Interviewer: The target is the anti-sigma F factor antagonist from Bacillota: MWLEKKGEALIVRLEGELDHHYASKIKDGIDGAIMVGDVRKIIFDFSRVVFMDSSGIGTIIGRYKLMQAVGGSVCAFGMSKRLNKIIAMSGILKIITIYKTEQEATGGCG

The starting nanobody, numbered sequentially along its chain, is: QVQLVESGGGLVQAEGSLRLSCLVSGDIPFDGIIGWYRQAPGKQREFVARITSSGRTDYADSVRGRFTISKDNSKKTLYLQMGSLQPEDTAVYYCRLLYDGDYWGQGTQVTVSS

Backbone model:
């Protein structure tokens, strides 16, 4: 996992399988960045993600709720066909937009 | 359904100490950012201290080194240990939870006499 701040956007670059352990690290990293300040947008990079379980899904939804509470926004980009099925069944598409590219996400998020 | 109840406020002499508690009740995980804010008479409500679910802390400059925030996840209770209290710390202290909403307690009065 990499965190990259571009202005008020926090790009969360993910890879592999978002299990309970990885979900914990994602939550800690994001919450730490929000505490430092200036985070208005969270943009998840799913381009190297191959799977997520209920812990991974719950962390995405939980960070959306947290950003909503502070008036910010959450988006994502780079979804594979396999991940698309998981995300569609999770209800994540009802709350965040998933773009094809990072450029589209940075331009459209928010 | 989610309620935050502060306690531990009162009157204390300058340089004294107090420990505030905030009990979080309801069917909600202790999974967000929880903290303390205060409002002195005639002033806007201001940030005091906050702690994440993983235990990262942040403090306002005016209280750094004098106040310590902590929590007990099993009791769903947030604490603020206030040391070296000064009259300018006099305020109503509020507990705030940010998770799936923005929740506030009703506050507890802290009065520091000179």
């Amino acid at each position: 996992m990499w965190l990259e701040k571009k202005g008020e956007a926090l790009i969360v670059r993910l890879e592999g399988e978002l299990d309970h352990h990885y979900a914990s690290k994602i939550k800690d990293g994001i919450d730490g960045a929000i505490m430092v300040g200036d985070v208005r947008k969270i943009i998840f990079d799913f381009s190297r993600v191959v799977f997520m379980d209920s812990s991974g899904i719950g962390t995405i939804i939980g960070r959306y709720k947290l950003m909503q509470a502070v008036g910010g926004s959450v988006c994502a980009f780079g979804m594979s066909k396999r991940l698309n099925k998981i995300i569609a069944m999770s209800g994540i598409l009802k709350i965040i937009t998933i773009y094809k590219t990072e450029q589209e996400a940075t331009g459209g998020c928010g | 359904q989610v309620q935050l109840v502060e306690s531990g406020g009162g009157l204390v002499q300058a340089e004294g100490s107090l420990r505030l508690s905030c009990l979080v009740s309801g069917d909600i995980p202790f999974d967000g950012i929880i903290g303390w804010y205060r409002q002195a008479p005639g002033k806007q409500r201001e940030f005091v201290a906050r702690i994440t679910s993983s235990g990262r802390t942040d403090y306002a400059d005016s209280v750094r080194g004098r106040f310590t925030i902590s929590k007990d996840n099993s009791k769903k209770t947030l604490y603020l240990q206030m040391g070296s209290l000064q009259p300018e710390d006099t305020a109503v202290y509020y507990c705030r939870l940010l998770y799936d909403g923005d929740y506030w307690g009703q506050g507890t009065q802290v009065t520091v006499s000179s």

Designer: Every structure and every effect on binding here is a computed prediction, not a measurement.

Interviewer: The first trial mutates binder L98, in CDR3, which grazes target L66, A69 and V70. L98→F: keep or toss?

Designer: Toss; predicted binding worsens sharply. No reliable pose emerges. The neighbors are hydrophobic, but a rigid ring may be too bulky to fit among them.

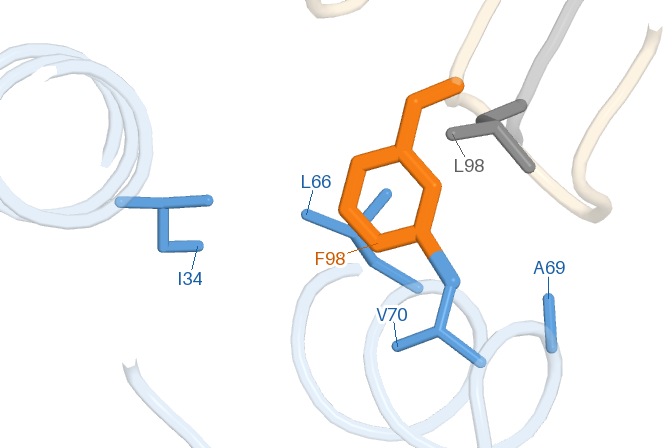
L98→F near target I34, L66, A69 and V70, with the old side chain gray, the new one orange and target residues blue. Throughout, dashed lines are the polar contacts of just the one model drawn; the text goes by what most predictions agree on, which may be fewer bonds.

Interviewer: Also in CDR3, D100 rests against target K65 and G101 brushes target A69. Should D100→E/G101→L be considered a gain-of-binding variant?

Designer: No, it is predicted to lose binding, and its pose is uncertain. The longer acid could sit poorly, or the loop could need glycine's flexibility. This trial can't separate the two.

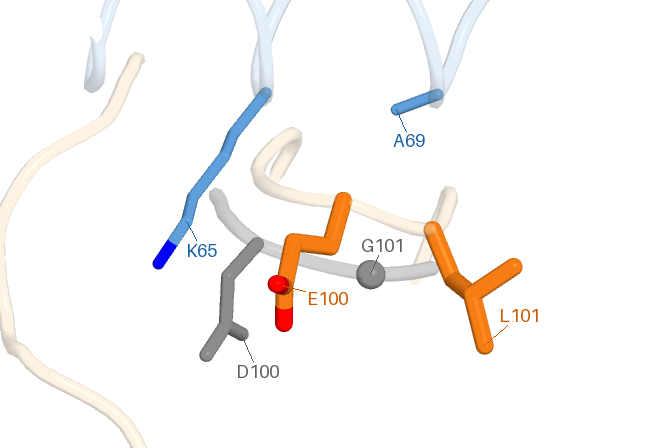
D100→E/G101→L with target K65 and A69.

Interviewer: Binder I34, in CDR1, has no stable target contact, while T52, in CDR2, lies against target D31 and M35. If I introduce I34→F/T52→I, does binding go down?

Designer: No, the prediction goes up substantially, and this becomes the baseline. I52 touches the same two residues and F34 still has no stable contact, but binder I33 now meets target I34. Isoleucine may suit the methionine, or F34 may reposition CDR1 from within. Neither mutation can take the credit alone.

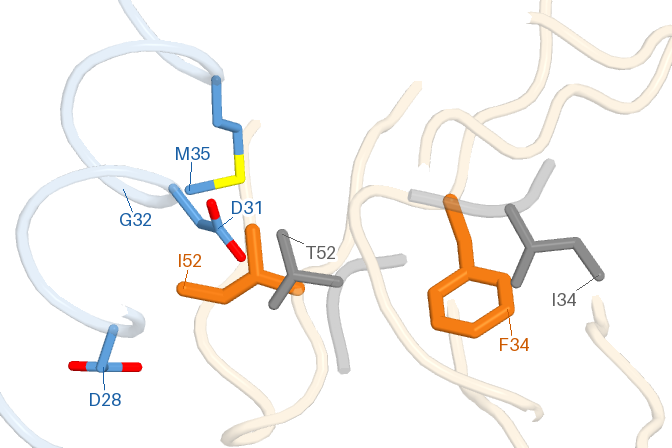
I34→F/T52→I with target D28, D31, G32 and M35.

Interviewer: Binder I51, in CDR2, only skims target M35, and D100 lies against target K65. Keep or toss I51→V/D100→N?

Designer: Toss; modelled binding is far worse, with no dependable pose. Removing a negative charge beside a lysine could hurt, as could trimming the support for CDR2, but the cause is unresolved.

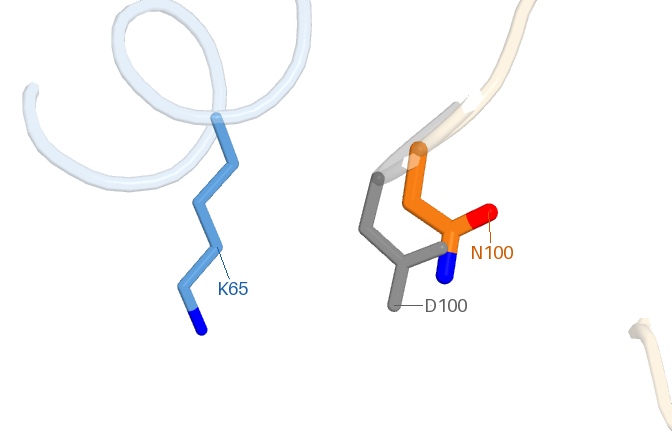
The D100→N mutation beside target K65.

Interviewer: T57, in CDR2, makes glancing contact with target M35. Is T57→Y a gain-of-binding variant?

Designer: No, it loses binding in the prediction. Tyrosine touches M35 just as lightly, so the contacts don't explain the loss.

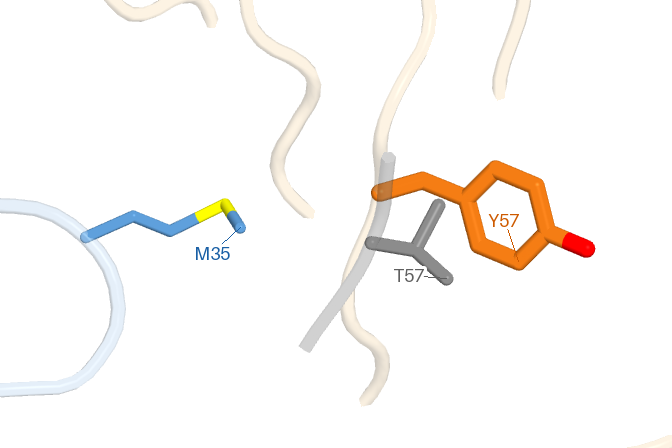
T57→Y near target M35.

Interviewer: R50, in CDR2, packs against target M35 and hydrogen-bonds to its backbone. If I introduce R50→I, does binding go down?

Designer: Yes, predicted binding drops steeply. Isoleucine touches target G32, M35 and V36, and binder S53 gains a hydrogen bond to target K27. But the backbone bond goes, along with binder I33's contact with target I34 and D100's with target K65. A branched hydrophobe may cover this spot while leaving the backbone without a polar partner.

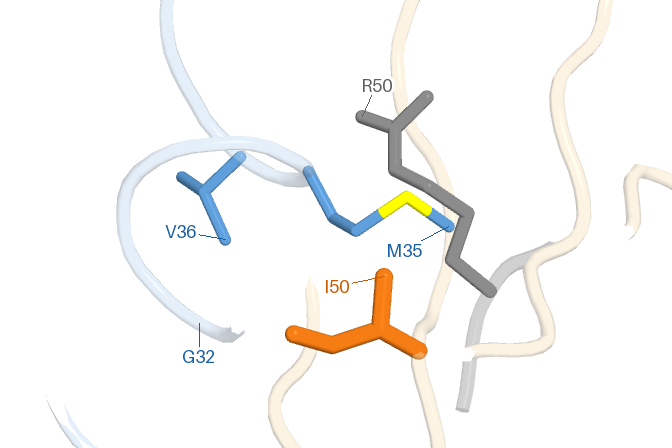
R50→I with target G32, M35 and V36.

Interviewer: Starting again from that arginine and its hold on target M35, is R50→S a keep or a toss?

Designer: Keep; computed binding improves, giving a new baseline. Serine still touches M35, and framework Y37 takes over the backbone hydrogen bond. Binder I33 trades target I34 for M35 and L66, although binder I52 leaves M35 and binder D31 loses its salt bridge to target K27. Serine probably makes room for M35 to settle among the surrounding side chains in a way isoleucine doesn't.

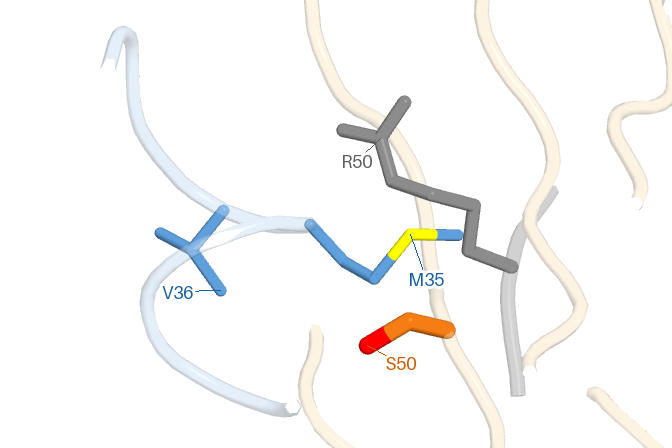
R50→S with target M35 and V36.

Interviewer: S54, in CDR2, hydrogen-bonds to target D28. Would S54→D count as gaining binding?

Designer: No, it is expected to lose binding. The pose shifts, with binder D54 and D31 both near the like-charged target D28. Binder D31 regains its salt bridge to target K27, but I33 loses target M35 and L66, and Y37 loses its backbone bond. Charge repulsion is the likely trigger.

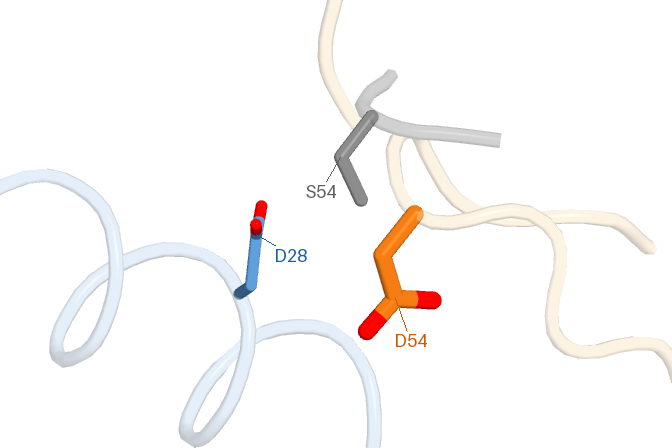
S54→D beside target D28.

Interviewer: Binder I52 now lies against target D28 and D31. Does binding go down with I52→N?

Designer: No, it goes up in the model, and this is the new baseline. Asparagine hydrogen-bonds to both aspartates. Binder S54 switches its bond from target D28 to K27, and R56 settles against target D28, while binder D58 leaves target V36. An amide that donates hydrogen bonds plausibly suits two carboxylates better than a hydrocarbon does.

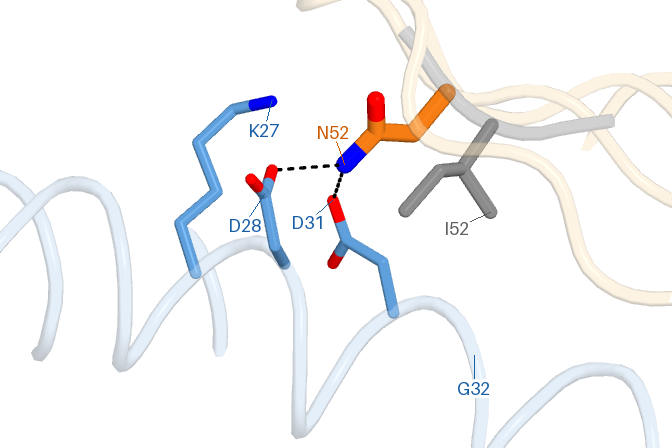
I52→N with target K27, D28, D31 and G32.

Interviewer: With N52 bonded to target D28 and D31, what about N52→S: keep or toss?

Designer: Toss; predicted binding is much worse. Serine only grazes D28, and both bonds disappear. Binder S54 returns from target K27 to D28, and I33 loses target L66. Serine is polar, but apparently too short to span the two acids.

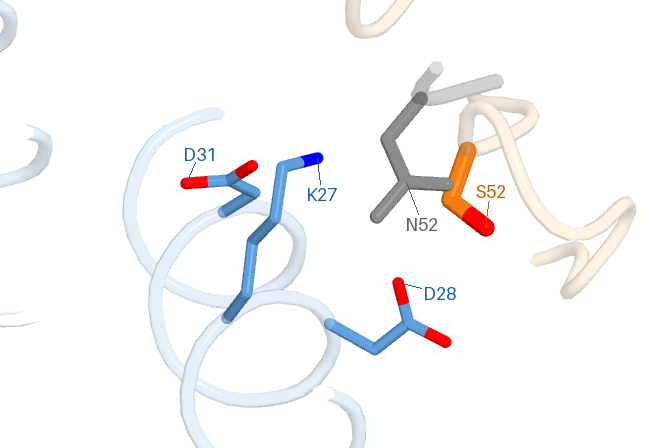
N52→S with target K27, D28 and D31.

Interviewer: Next door, binder S53 hydrogen-bonds to target K27. Should S53→R be considered a gain-of-binding variant?

Designer: No, the computed loss is large. Arginine lands near target R63, positive against positive. The serine's bond to K27 is gone, and binder S54 also leaves K27 for target D28. This basic edge of the site probably repels a long cation.

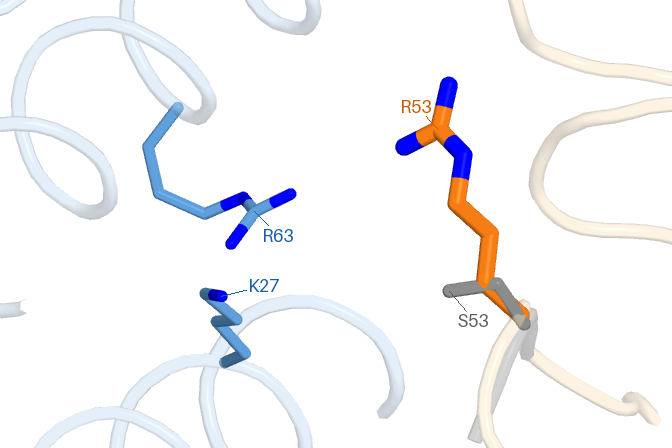
S53→R with target K27 and R63.

Interviewer: Back to N52 and its bonds to target D28 and D31. If I introduce N52→T, does binding go down?

Designer: Yes, it is predicted to drop. Threonine keeps the bond to D28 but not to D31. Binder S54 again swaps target K27 for D28, and D58 regains target V36. One hydroxyl seems only a partial substitute for the amide.

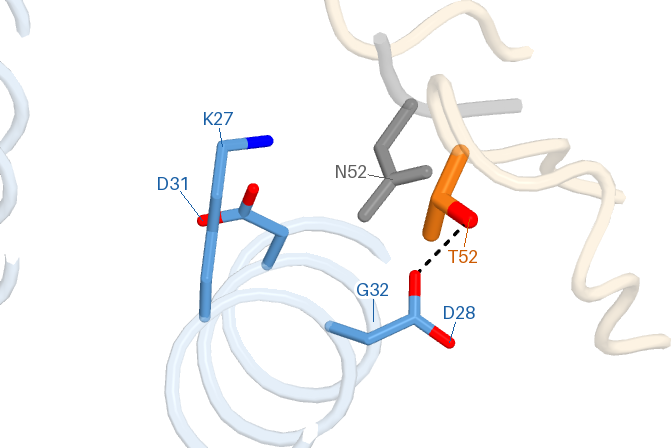
N52→T with target K27, D28, D31 and G32.

Interviewer: Binder I33, in CDR1, nestles against target D31, M35 and L66. I33→F: keep or toss?

Designer: Toss; modelled binding worsens greatly. The pose moves, and the ring touches target D28, D31, G32 and M35 but not L66. Binder L98 picks up target D31 and I34, and Y99's backbone bonds to target R63. Meanwhile N52 loses target D31 and S53 loses target K27. The ring probably can't fit where isoleucine does, which would disturb CDR2's bonds.

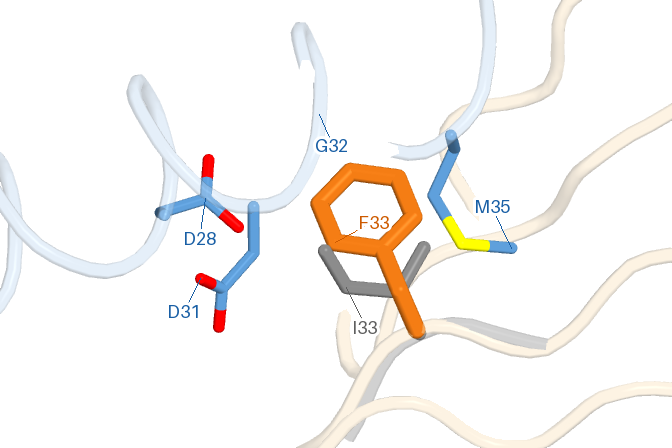
I33→F with target D28, D31, G32 and M35, the old binder laid onto the new pose.

Interviewer: Binder L98 now sits against target M35 and V70. Is L98→A a variant that gains binding?

Designer: No, it is expected to lose some. Alanine keeps M35 but no longer reaches V70. Given the phenylalanine result on the starting design, this spot seems to favor a medium-sized aliphatic side chain.

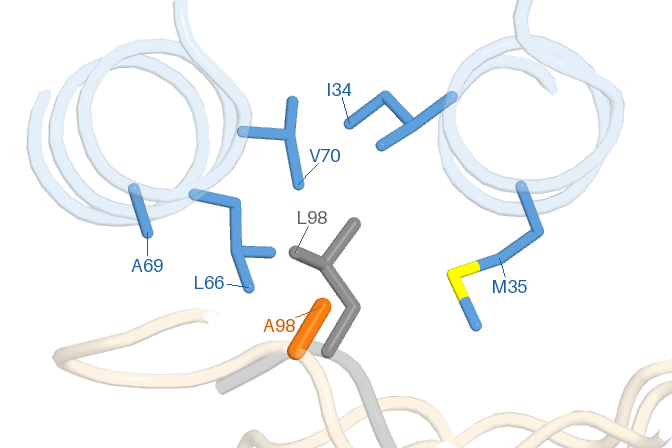
L98→A with target I34, M35, L66, A69 and V70.

Interviewer: Take I33 again, touching target D31, M35 and L66. Does I33→A lower binding?

Designer: Yes, predicted binding falls a long way. Alanine touches only M35, the pose shifts, and N52 loses both hydrogen bonds. Binder L98 and Y99 make the same new contacts as with phenylalanine. Too little bulk appears to unseat the binder much as too much does.

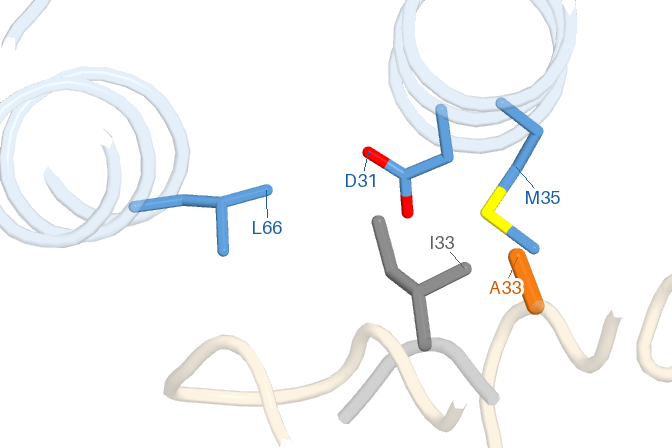
I33→A with target D31, M35 and L66.

Interviewer: And N52→Y, replacing the amide that bonds to target D28 and D31: keep or toss?

Designer: Toss; computed binding worsens. Tyrosine lies against target D31, G32 and M35 without either bond. Binder D58 gains target V36, while S54 loses target K27. The added packing apparently can't repay the lost polar contacts.

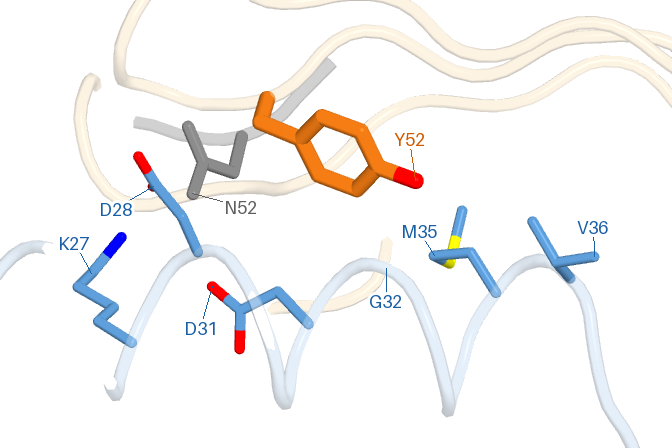
N52→Y with target K27, D28, D31, G32, M35 and V36.

Interviewer: Should I33→Y, at the position touching target D31, M35 and L66, be considered a gain-of-binding variant?

Designer: No, it loses binding heavily in the prediction. Tyrosine touches target D31, G32 and M35 but misses L66. The pose shifts, with the same L98 and Y99 gains and N52 and S53 losses as for phenylalanine. All three replacements suggest that isoleucine's size and shape hold the binder in register.

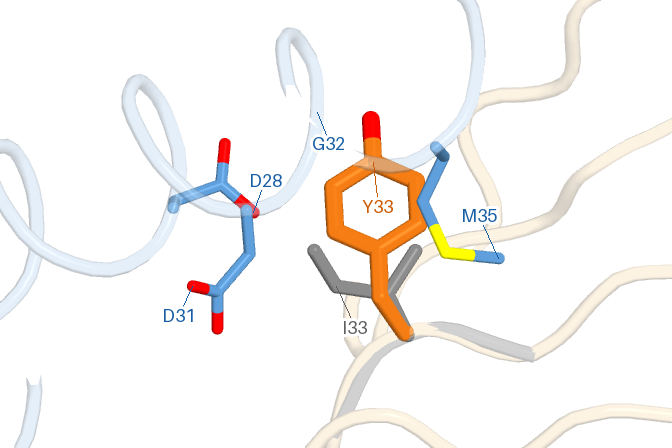
I33→Y with target D28, D31, G32 and M35, the old binder laid onto the new pose.

Interviewer: Which design is best overall?

Designer: The one carrying I34→F/R50→S/T52→N, with position 52 reached by way of isoleucine. It has a confidently modelled interface and is predicted to bind far better than the start. Its sequence is: QVQLVESGGGLVQAEGSLRLSCLVSGDIPFDGIFGWYRQAPGKQREFVASINSSGRTDYADSVRGRFTISKDNSKKTLYLQMGSLQPEDTAVYYCRLLYDGDYWGQGTQVTVSS

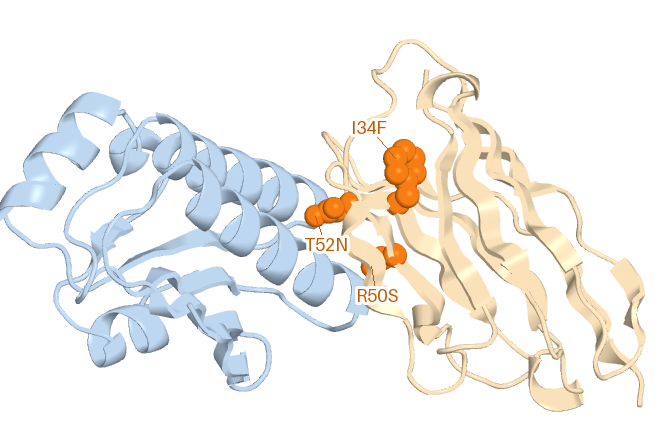
The whole final complex, with the target pale blue, the binder pale orange and side chains that differ from the start as orange spheres.

Interviewer: So what does this target want from a binder?

Designer: The predictions favor a snug fit around target M35, on a helical surface. Binder I33, F47, S50, R96 and L98 surround it, and Y37 bonds to its backbone. Medium aliphatic side chains do best at 33 and 98, reaching target L66 and V70, and a small serine does best at 50. F34 is carried along, but its own contribution is unknown.

Beside that patch, they favor neutral hydrogen-bonding groups in CDR2: asparagine at 52 to bridge target D28 and D31, and serines at 53 and 54 for target K27.

They disfavor aromatics or alanine at 33 and 98, isoleucine at 50, tyrosine at 57, and replacements at 52 that break the bridge. They also argue against like charges, whether an acid at 54 near target D28 or a base at 53 near target R63.